# Substitutions in a nanobody against acireductone dioxygenase

Target, acireductone dioxygenase from Cryptococcus neoformans var. neoformans serotype D: MKAYIYDDKPGDQRLPHDTGIDIPEPTLAKLGVVYQRIPIDSEGAWESKIDEFAKERGYKNRDRITVTREGLGEAYEEKIKSFFDEHLHEDEEIRYILAGSGYFDIRGAEGVHEEQWIRIALEAGDLIVLPAGIYHRFTVDSANTITAMRLFQDEPKWTPYSRKADGTDKLGSRDKYLETVRVGVTA

Starting nanobody, numbered sequentially along its chain: QLQLQESGPGLVKPSETLSLTCTVSGGSVLSADAAWGWIRQPPGKGLEWIGDIYFDRGTDYNPSLENRVTISVDTSKNQFSLKLSSVTAADTAVYYCARRELLWGAGGGPDVRGQGTLVTVSS

Computed backbone of the complex, before any changes:
Amino acid sequence: MKAYIYDDKPGDQRLPHDTGIDIPEPTLAKLGVVYQRIPIDSEGAWESKIDEFAKERGYKNRDRITVTREGLGEAYEEKIKSFFDEHLHEDEEIRYILAGSGYFDIRGAEGVHEEQWIRIALEAGDLIVLPAGIYHRFTVDSANTITAMRLFQDEPKWTPYSRKADGTDKLGSRDKYLETVRVGVTA
Amino acid sequence: QLQLQESGPGLVKPSETLSLTCTVSGGSVLSADAAWGWIRQPPGKGLEWIGDIYFDRGTDYNPSLENRVTISVDTSKNQFSLKLSSVTAADTAVYYCARRELLWGAGGGPDVRGQGTLVTVSS
């Protein structure tokens, strides 16, 4: 898994936008990001490892999403733009990459690259958990294909709250997230 | 407008196979942005997810039911189906077919759900 500071330049969101400033996994952990590598083997051992991970964290539901030009047809370019809207959720966001590749961008917080975009390159076998209240966005890369498993608790709070909307910064889940990061930085 | 309609027998004998079909109109059953699935509501209980089928014909099933469940699709009829084998009285429920819009990074889109069909498991 590779992560780096995003360059903030205009242009195609699917390009790397790599400043060359690498972000190590311990820094992502300070932001509340959980990452694990579970390679997709031909014998299917990854399935039991995902089930074990889900059991440990209480994820009882799952589905799959595929983002491809073929699947989305003429709506593809509009759809990938909509996935790139900066937002937060009031629950964790869990993705296990089954095929293809793409980018999660996450916002830094006070004491950890505050307000910078950190781009995380994802590929098959990557398992990532974004905490409730973290601002983030998603895009495919230039290969224009990704398939991921989504994992959920029984009653997920999936509503995306756009950062542009009034009141998103004041949600209780946002305040709790920032306090968690603040405590972790000072510990 | 996308519409879903369940069809199939309302009465099934114990140990037999429950078989339902969902007919899709106003859209394609194999769009890659959706999961196509079955949920049920037993009397006096909440909704229970049964399983989904995707555009690539992959499936995800509720682990408690997976040994008894098959979901399949017939693209020529724009339909998908549920088979639940070895039924007991505990399988008596209102069965709904449903479409869930799959969006990356966002909550699910609007669910489209059929009106539901009661299936009673009884001698």

All structures and binding outcomes here were predicted by computer, not measured.

## Round 1: L102S

Leu102, in the binder's CDR3, rested against the target's Asp63 and Ile65. Here L102S lowered predicted binding. The variant could not be placed reliably on the target; serine was probably too small and polar to cover Ile65. The starting design remained the reference.

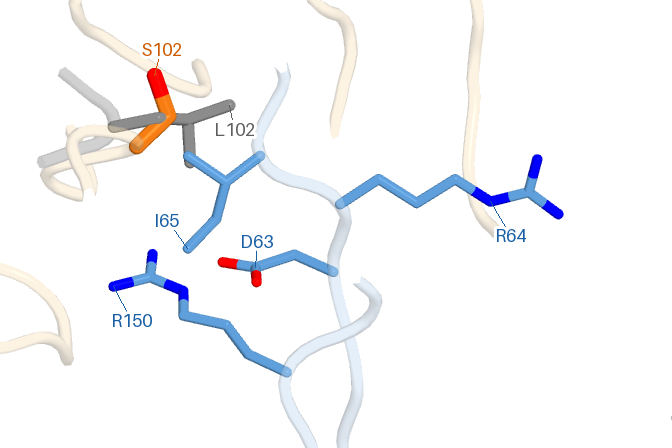
L102S, with the old side chain in gray, the new one in orange, and target residues Asp63, Arg64, Ile65 and Arg150 in blue. The close-ups each come from a single predicted structure, whose polar contacts are dashed; the description keeps to bonds found in a majority of the models.

## Round 2: W104Y

Trp104 of CDR3 sat among the target's Ile65, Phe83, Arg95, Phe104, Phe138, Ile146 and Ala148. Computed affinity after W104Y was reduced, and the substitution was dropped. No dependable binding geometry emerged, but this largely hydrophobic pocket presumably suited a broad indole better than a smaller ring tipped with a hydroxyl.

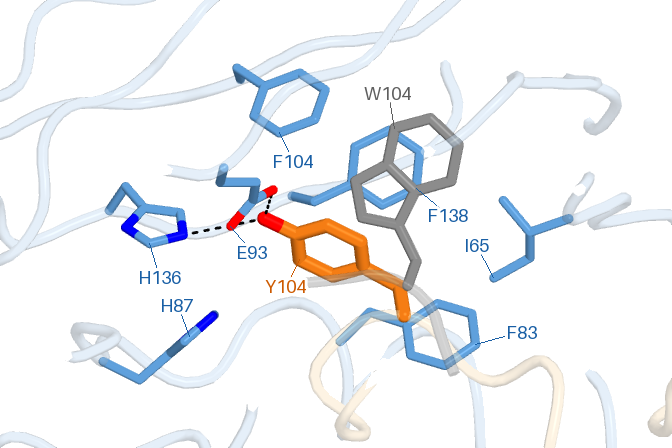
W104Y among target residues including Ile65, Phe83, Phe104 and Phe138.

## Round 3: A106F

Ala106 of CDR3 touched the target's Pro160. In the prediction, A106F amounted to no real change from the reference, which was retained.

Phe106 still met Pro160, and its backbone hydrogen-bonded to the target's Arg150. Elsewhere, binder Leu103 reached target Lys79, and binder Pro110 reached target Trp158. The ring itself found no new partner, which may explain why the extra bulk brought nothing.

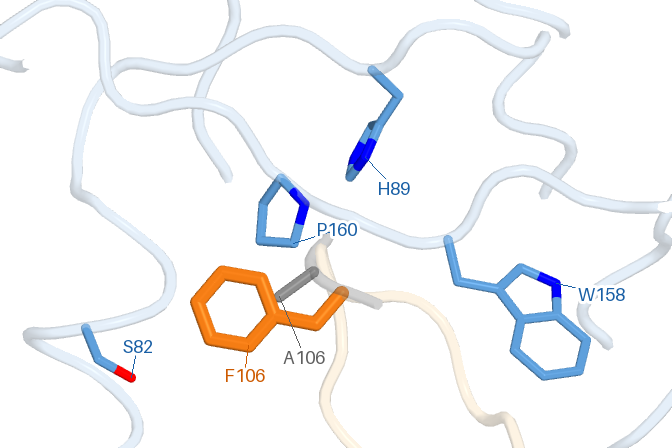
A106F with the target's Ser82, His89, Trp158 and Pro160.

## Round 4: F55Y

Phe55, in CDR2, lay against the target's Thr66. Introduced into this binder, F55Y was a large improvement for predicted binding, and the variant became the reference.

Tyr55 kept Thr66 and also reached Gly71 in the adjoining target loop. Its neighbors adjusted: binder Ala32 met Thr66, and the salt bridge to target Arg64 passed from binder Asp60 to Asp56. The binder's Tyr54 lost its hydrogen bond to the Arg64 backbone, and its Arg100 lost packing against target Asp63 while keeping their salt bridge. The added hydroxyl probably suited this fairly polar surface, although the benefit may have come from the wider reseating.

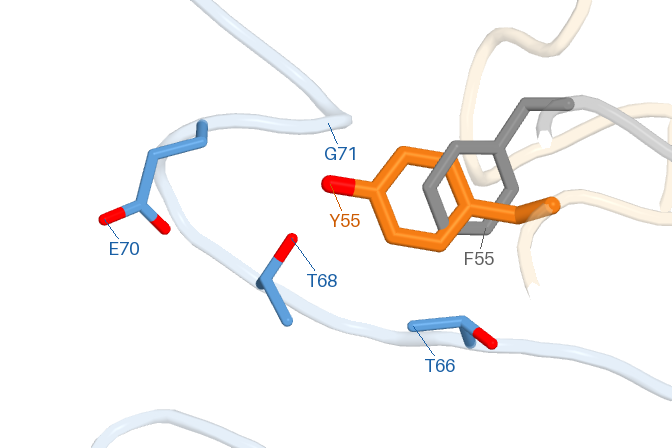
F55Y beside the target's Thr66, Thr68, Glu70 and Gly71.

## Round 5: R100H

Arg100 of CDR3 formed a salt bridge with target Asp63, while lying near the like charge of target Arg150. In the R100H variant, the modelled interaction was weakened, so arginine stayed.

His100 touched Asp63 and hydrogen-bonded to it. Binder Trp49 gained contact with target Asn61 and Arg62, and Tyr54 recovered its hydrogen bond, but binder Ala32 and Tyr55 left target Thr66, and binder Asp33 left target Leu72. A shorter, mostly neutral histidine apparently could not replace the charge pair, whatever repulsion it relieved.

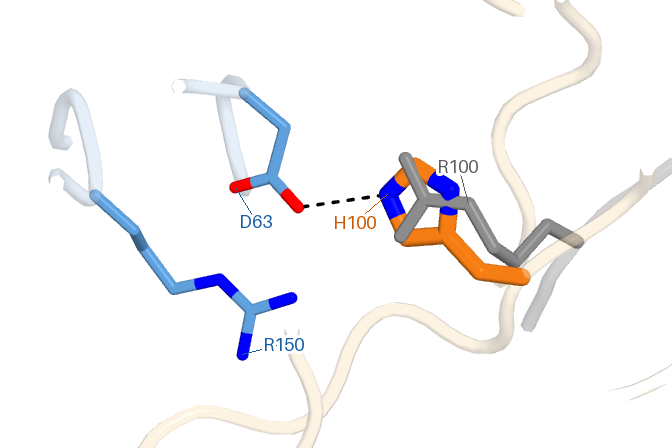
R100H with the target's Asp63 and Arg150.

## Round 6: D56Y

Asp56 of CDR2 paired with the target's Arg64 and leaned on its Thr147. The D56Y variant showed sharply reduced predicted binding and was discarded. Its position on the target was uncertain. Losing the salt bridge was a likely cause, perhaps compounded by crowding from the ring.

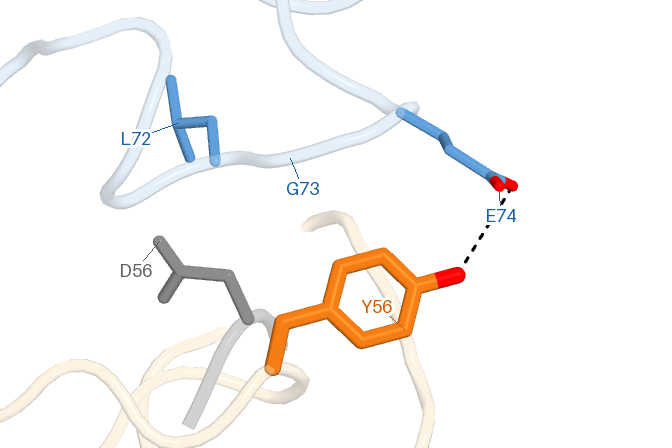
D56Y, with the old binder overlaid on the new pose, near target Leu72, Gly73 and Glu74.

## Round 7: D56I/D60K

Both substitutions fell in CDR2, where Asp56 engaged target Arg64 and Thr147, and Asp60 touched target Arg62. Here D56I/D60K greatly lowered computed binding, and the reference stood.

There was no trustworthy complex to inspect. Removing two acids and adding a lysine beside target arginines was plausibly unfavorable electrostatically, though the two effects could not be separated.

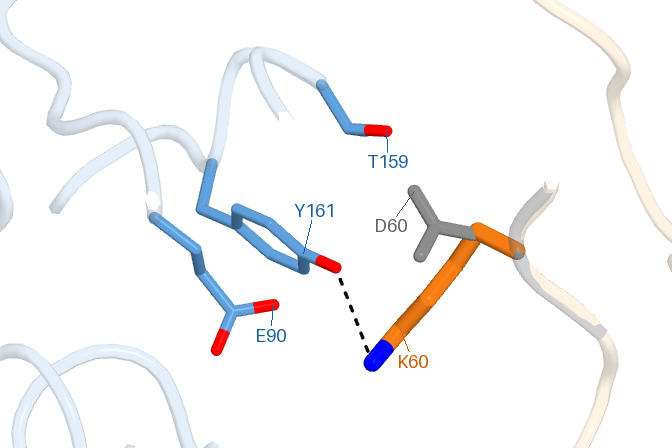
D60K, with the old binder superposed on the new pose, alongside target Glu90, Thr159 and Tyr161.

## Round 8: G105L

Gly105 of CDR3 hydrogen-bonded through its backbone to the target's His89. Predicted affinity after G105L was slightly improved, and leucine joined Tyr55 in the reference.

Leu105 packed against the target's Phe83 and Pro160 in place of that bond. Gaining hydrophobic contact while giving up a polar one may explain the small margin.

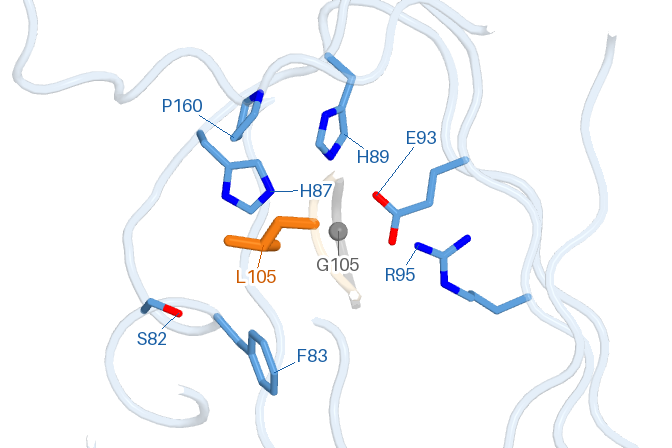
G105L among target residues including Phe83, His87, His89 and Pro160.

## Round 9: Y54L/A106H

The binder's Tyr54 lay across target Asp63 and Arg64, while its Ala106 now made a backbone hydrogen bond to target Arg150. Y54L/A106H was a large predicted regression from the reference and was not kept.

The variant had no convincing placement. Since position 106 had tolerated phenylalanine, suspicion fell more on the loss of the flat Tyr54 ring, but neither substitution was tested alone.

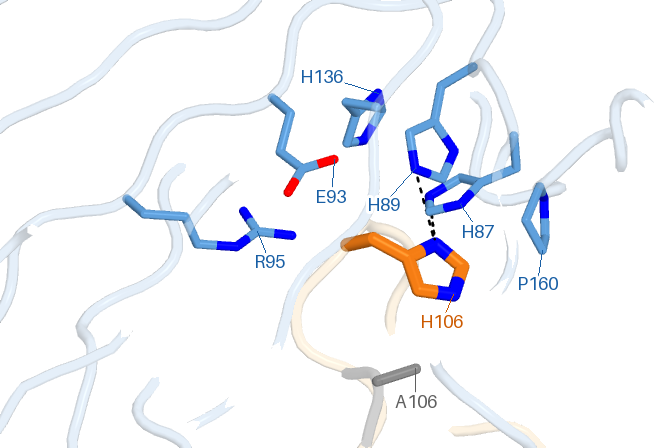
A106H, with the old binder overlaid on the new pose, near target residues including His87, His89, Glu93 and Pro160.

## Round 10: G107A

Gly107 of CDR3 only grazed the target's Arg150 and Trp158. Introduced into this binder, G107A was essentially neutral for modelled binding, and glycine was retained.

Ala107 made the same marginal contacts, suggesting that a methyl group added too little surface to matter. Binder Ala32 gained a backbone hydrogen bond with target Gly71 and contact with Leu72, and binder Leu105 met target His87, without evident benefit.

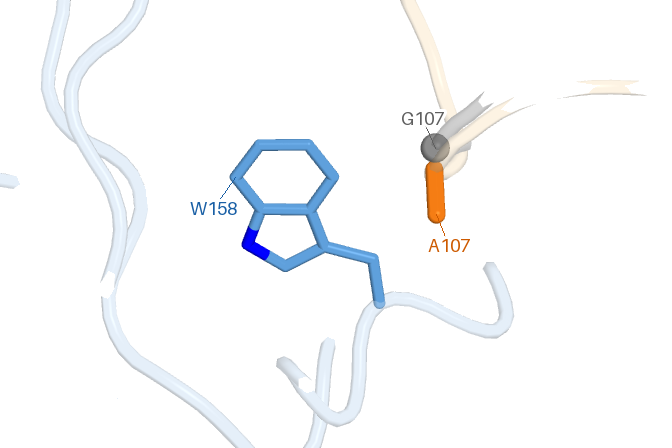
G107A beside the target's Trp158.

## Round 11: L103H/G107P

In CDR3, Leu103 held target Arg150 through a backbone hydrogen bond, and Gly107 brushed target Arg150 and Trp158. In the L103H/G107P variant, the predicted interaction was greatly strengthened, and both substitutions entered the reference.

His103 kept the backbone bond and added packing against target Phe83, while Pro107 settled against target Phe152, Pro156 and Trp158. Backbone hydrogen bonds also appeared between binder Ala32 and target Gly71, and between binder Trp104 and target Arg150, although binder Leu102 lost contact with target Asp63. Proline may have stiffened the loop while offering a nonpolar ring to the aromatics, and the flat imidazole may have suited Phe83. This round alone could not divide the credit.

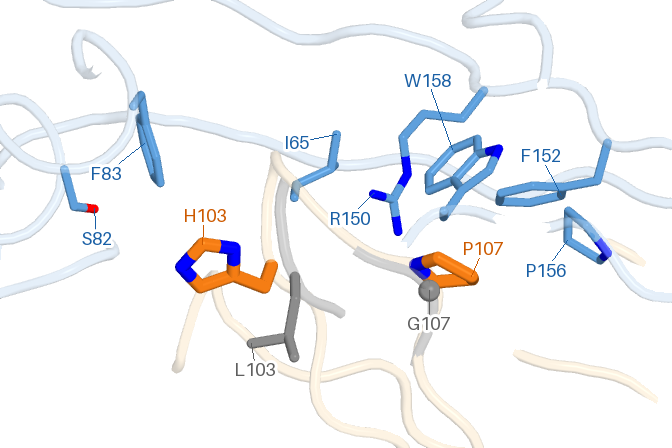
L103H/G107P with target residues including Phe83, Arg150, Phe152, Pro156 and Trp158.

## Round 12: A32L/Y54I

Ala32 of CDR1 fitted against target Thr66 and Gly71, bonding backbone to backbone with the latter, and Tyr54 of CDR2 covered target Asp63 and Arg64. The A32L/Y54I variant showed much weaker computed binding and was set aside.

No reliable arrangement was found. Leucine might have crowded the close backbone approach, or branched isoleucine might have been a poor replacement for the aromatic ring.

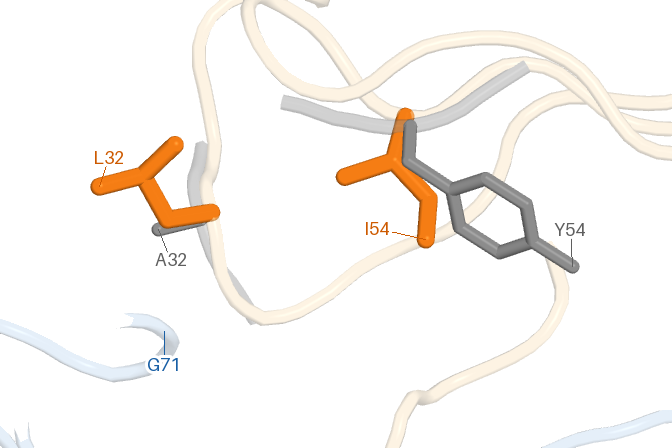
A32L/Y54I, with the old binder superposed on the new pose, and the target's Gly71.

## Round 13: H103L

The binder's His103 touched target Phe83 and bonded through its backbone to target Arg150. Here H103L, which restored leucine while leaving Pro107 in place, lowered predicted binding, so histidine stayed.

The backbone bond survived, but the Phe83 contact disappeared, and binder Trp104 lost touch with target Phe104 and Ile146. This isolated a contribution from His103, which perhaps also helped seat the neighboring tryptophan.

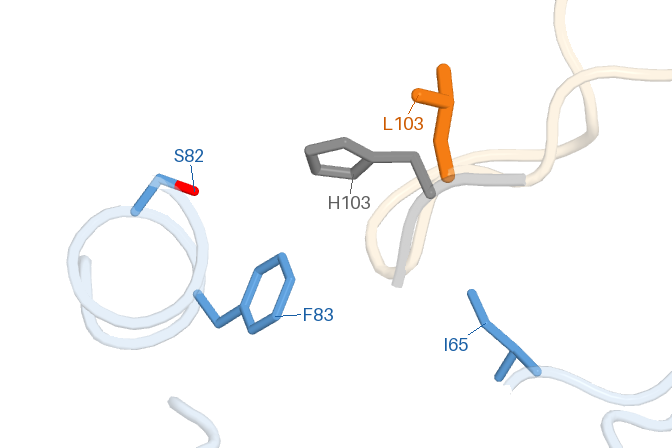
H103L with the target's Ile65, Ser82 and Phe83.

## Round 14: D56E/R100K

Binder Asp56 paired with target Arg64 and touched Thr147; binder Arg100 paired with target Asp63, close to Arg150. Expected affinity after the charge-conserving D56E/R100K was severely reduced, leaving the reference unchanged.

The binder shifted on the target. Glu56 lost the salt bridge and merely skimmed target Glu70. Lys100 retained its Asp63 bridge, still near Arg150, and hydrogen-bonded to the Arg64 backbone. Framework residues Leu47 and Trp49 came into contact with the target, while binder Ala32 lost its hold on Thr66 and Gly71. Side-chain length and shape therefore seemed to matter beyond charge, at one position or both.

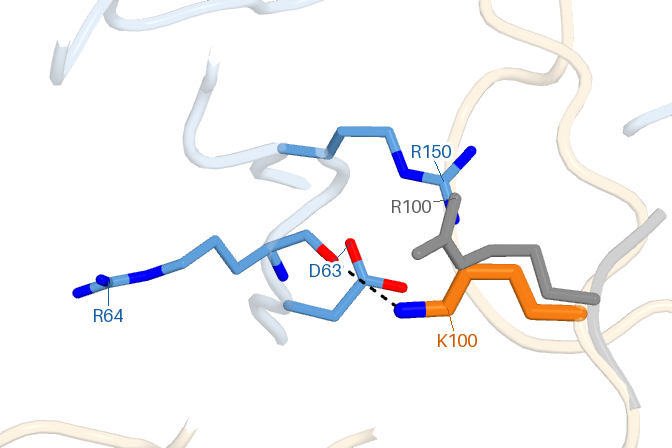
R100K, with the old binder overlaid on the new pose, beside target Asp63, Arg64 and Arg150.

## Round 15: A106Y

Ala106 of CDR3 contacted target Arg150 through a backbone hydrogen bond. A106Y gave no appreciable predicted change from the reference and was not adopted.

Tyr106 made the same bond, while binder Trp104 lost its own to Arg150. As with phenylalanine, the result suggested that this position worked mainly through its backbone.

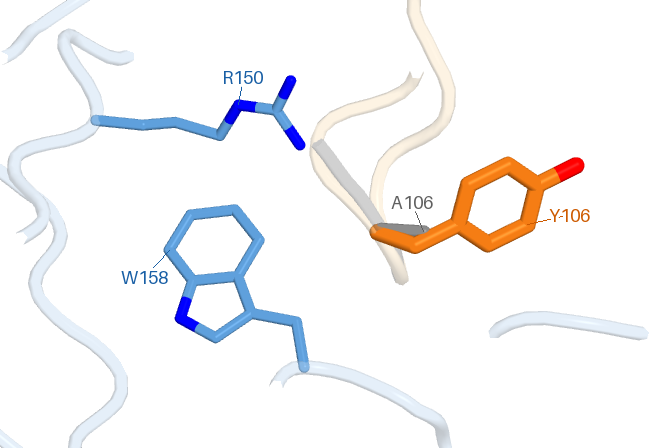
A106Y with the target's Arg150 and Trp158.

## The resulting design

The best design was the reference from round 11, carrying F55Y/L103H/G105L/G107P. It was predicted to bind far better than the start, with a confidently modelled interface.

Final sequence: QLQLQESGPGLVKPSETLSLTCTVSGGSVLSADAAWGWIRQPPGKGLEWIGDIYYDRGTDYNPSLENRVTISVDTSKNQFSLKLSSVTAADTAVYYCARRELHWLAPGGPDVRGQGTLVTVSS

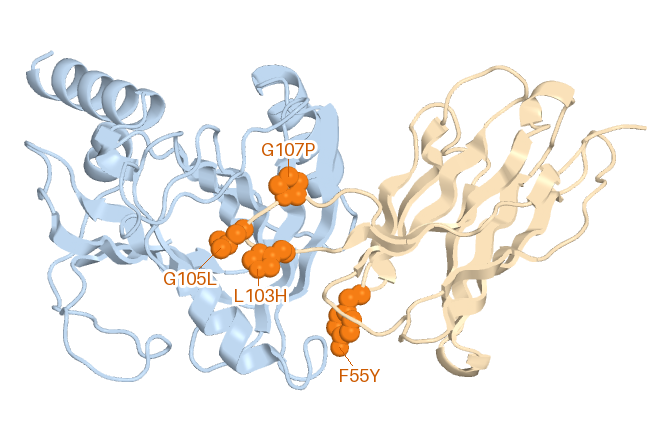
The whole final complex, with the target in pale blue, the binder in pale orange, and side chains that differ from the start as orange spheres.

## What the predictions favored

The predictions favored a CDR3 fitted closely to the target's hydrophobic surfaces: tryptophan at 104 in the pocket, leucine at 102 against Ile65, and histidine at 103 against Phe83. Leucine at 105 added a little. Proline at 107 covered the target's Phe152, Pro156 and Trp158, although it was only introduced together with His103. Alanine sufficed at 106, where aromatic rings alone brought no gain.

Along the target's polar strand, the preferred binder had tyrosine at 55 reaching from Thr66 to the loop at Gly71, aspartate at 56 opposite Arg64, and arginine at 100 opposite Asp63. It also retained Ala32, Tyr54 and Asp60, which were changed only in pairs of substitutions, and Asp33, whose salt bridge to target Lys79 was never probed.

The predictions argued against smaller, more polar residues at 102 and 104, against removing the salt bridges at 56 and 100, and against assuming that side chains of the same charge were interchangeable.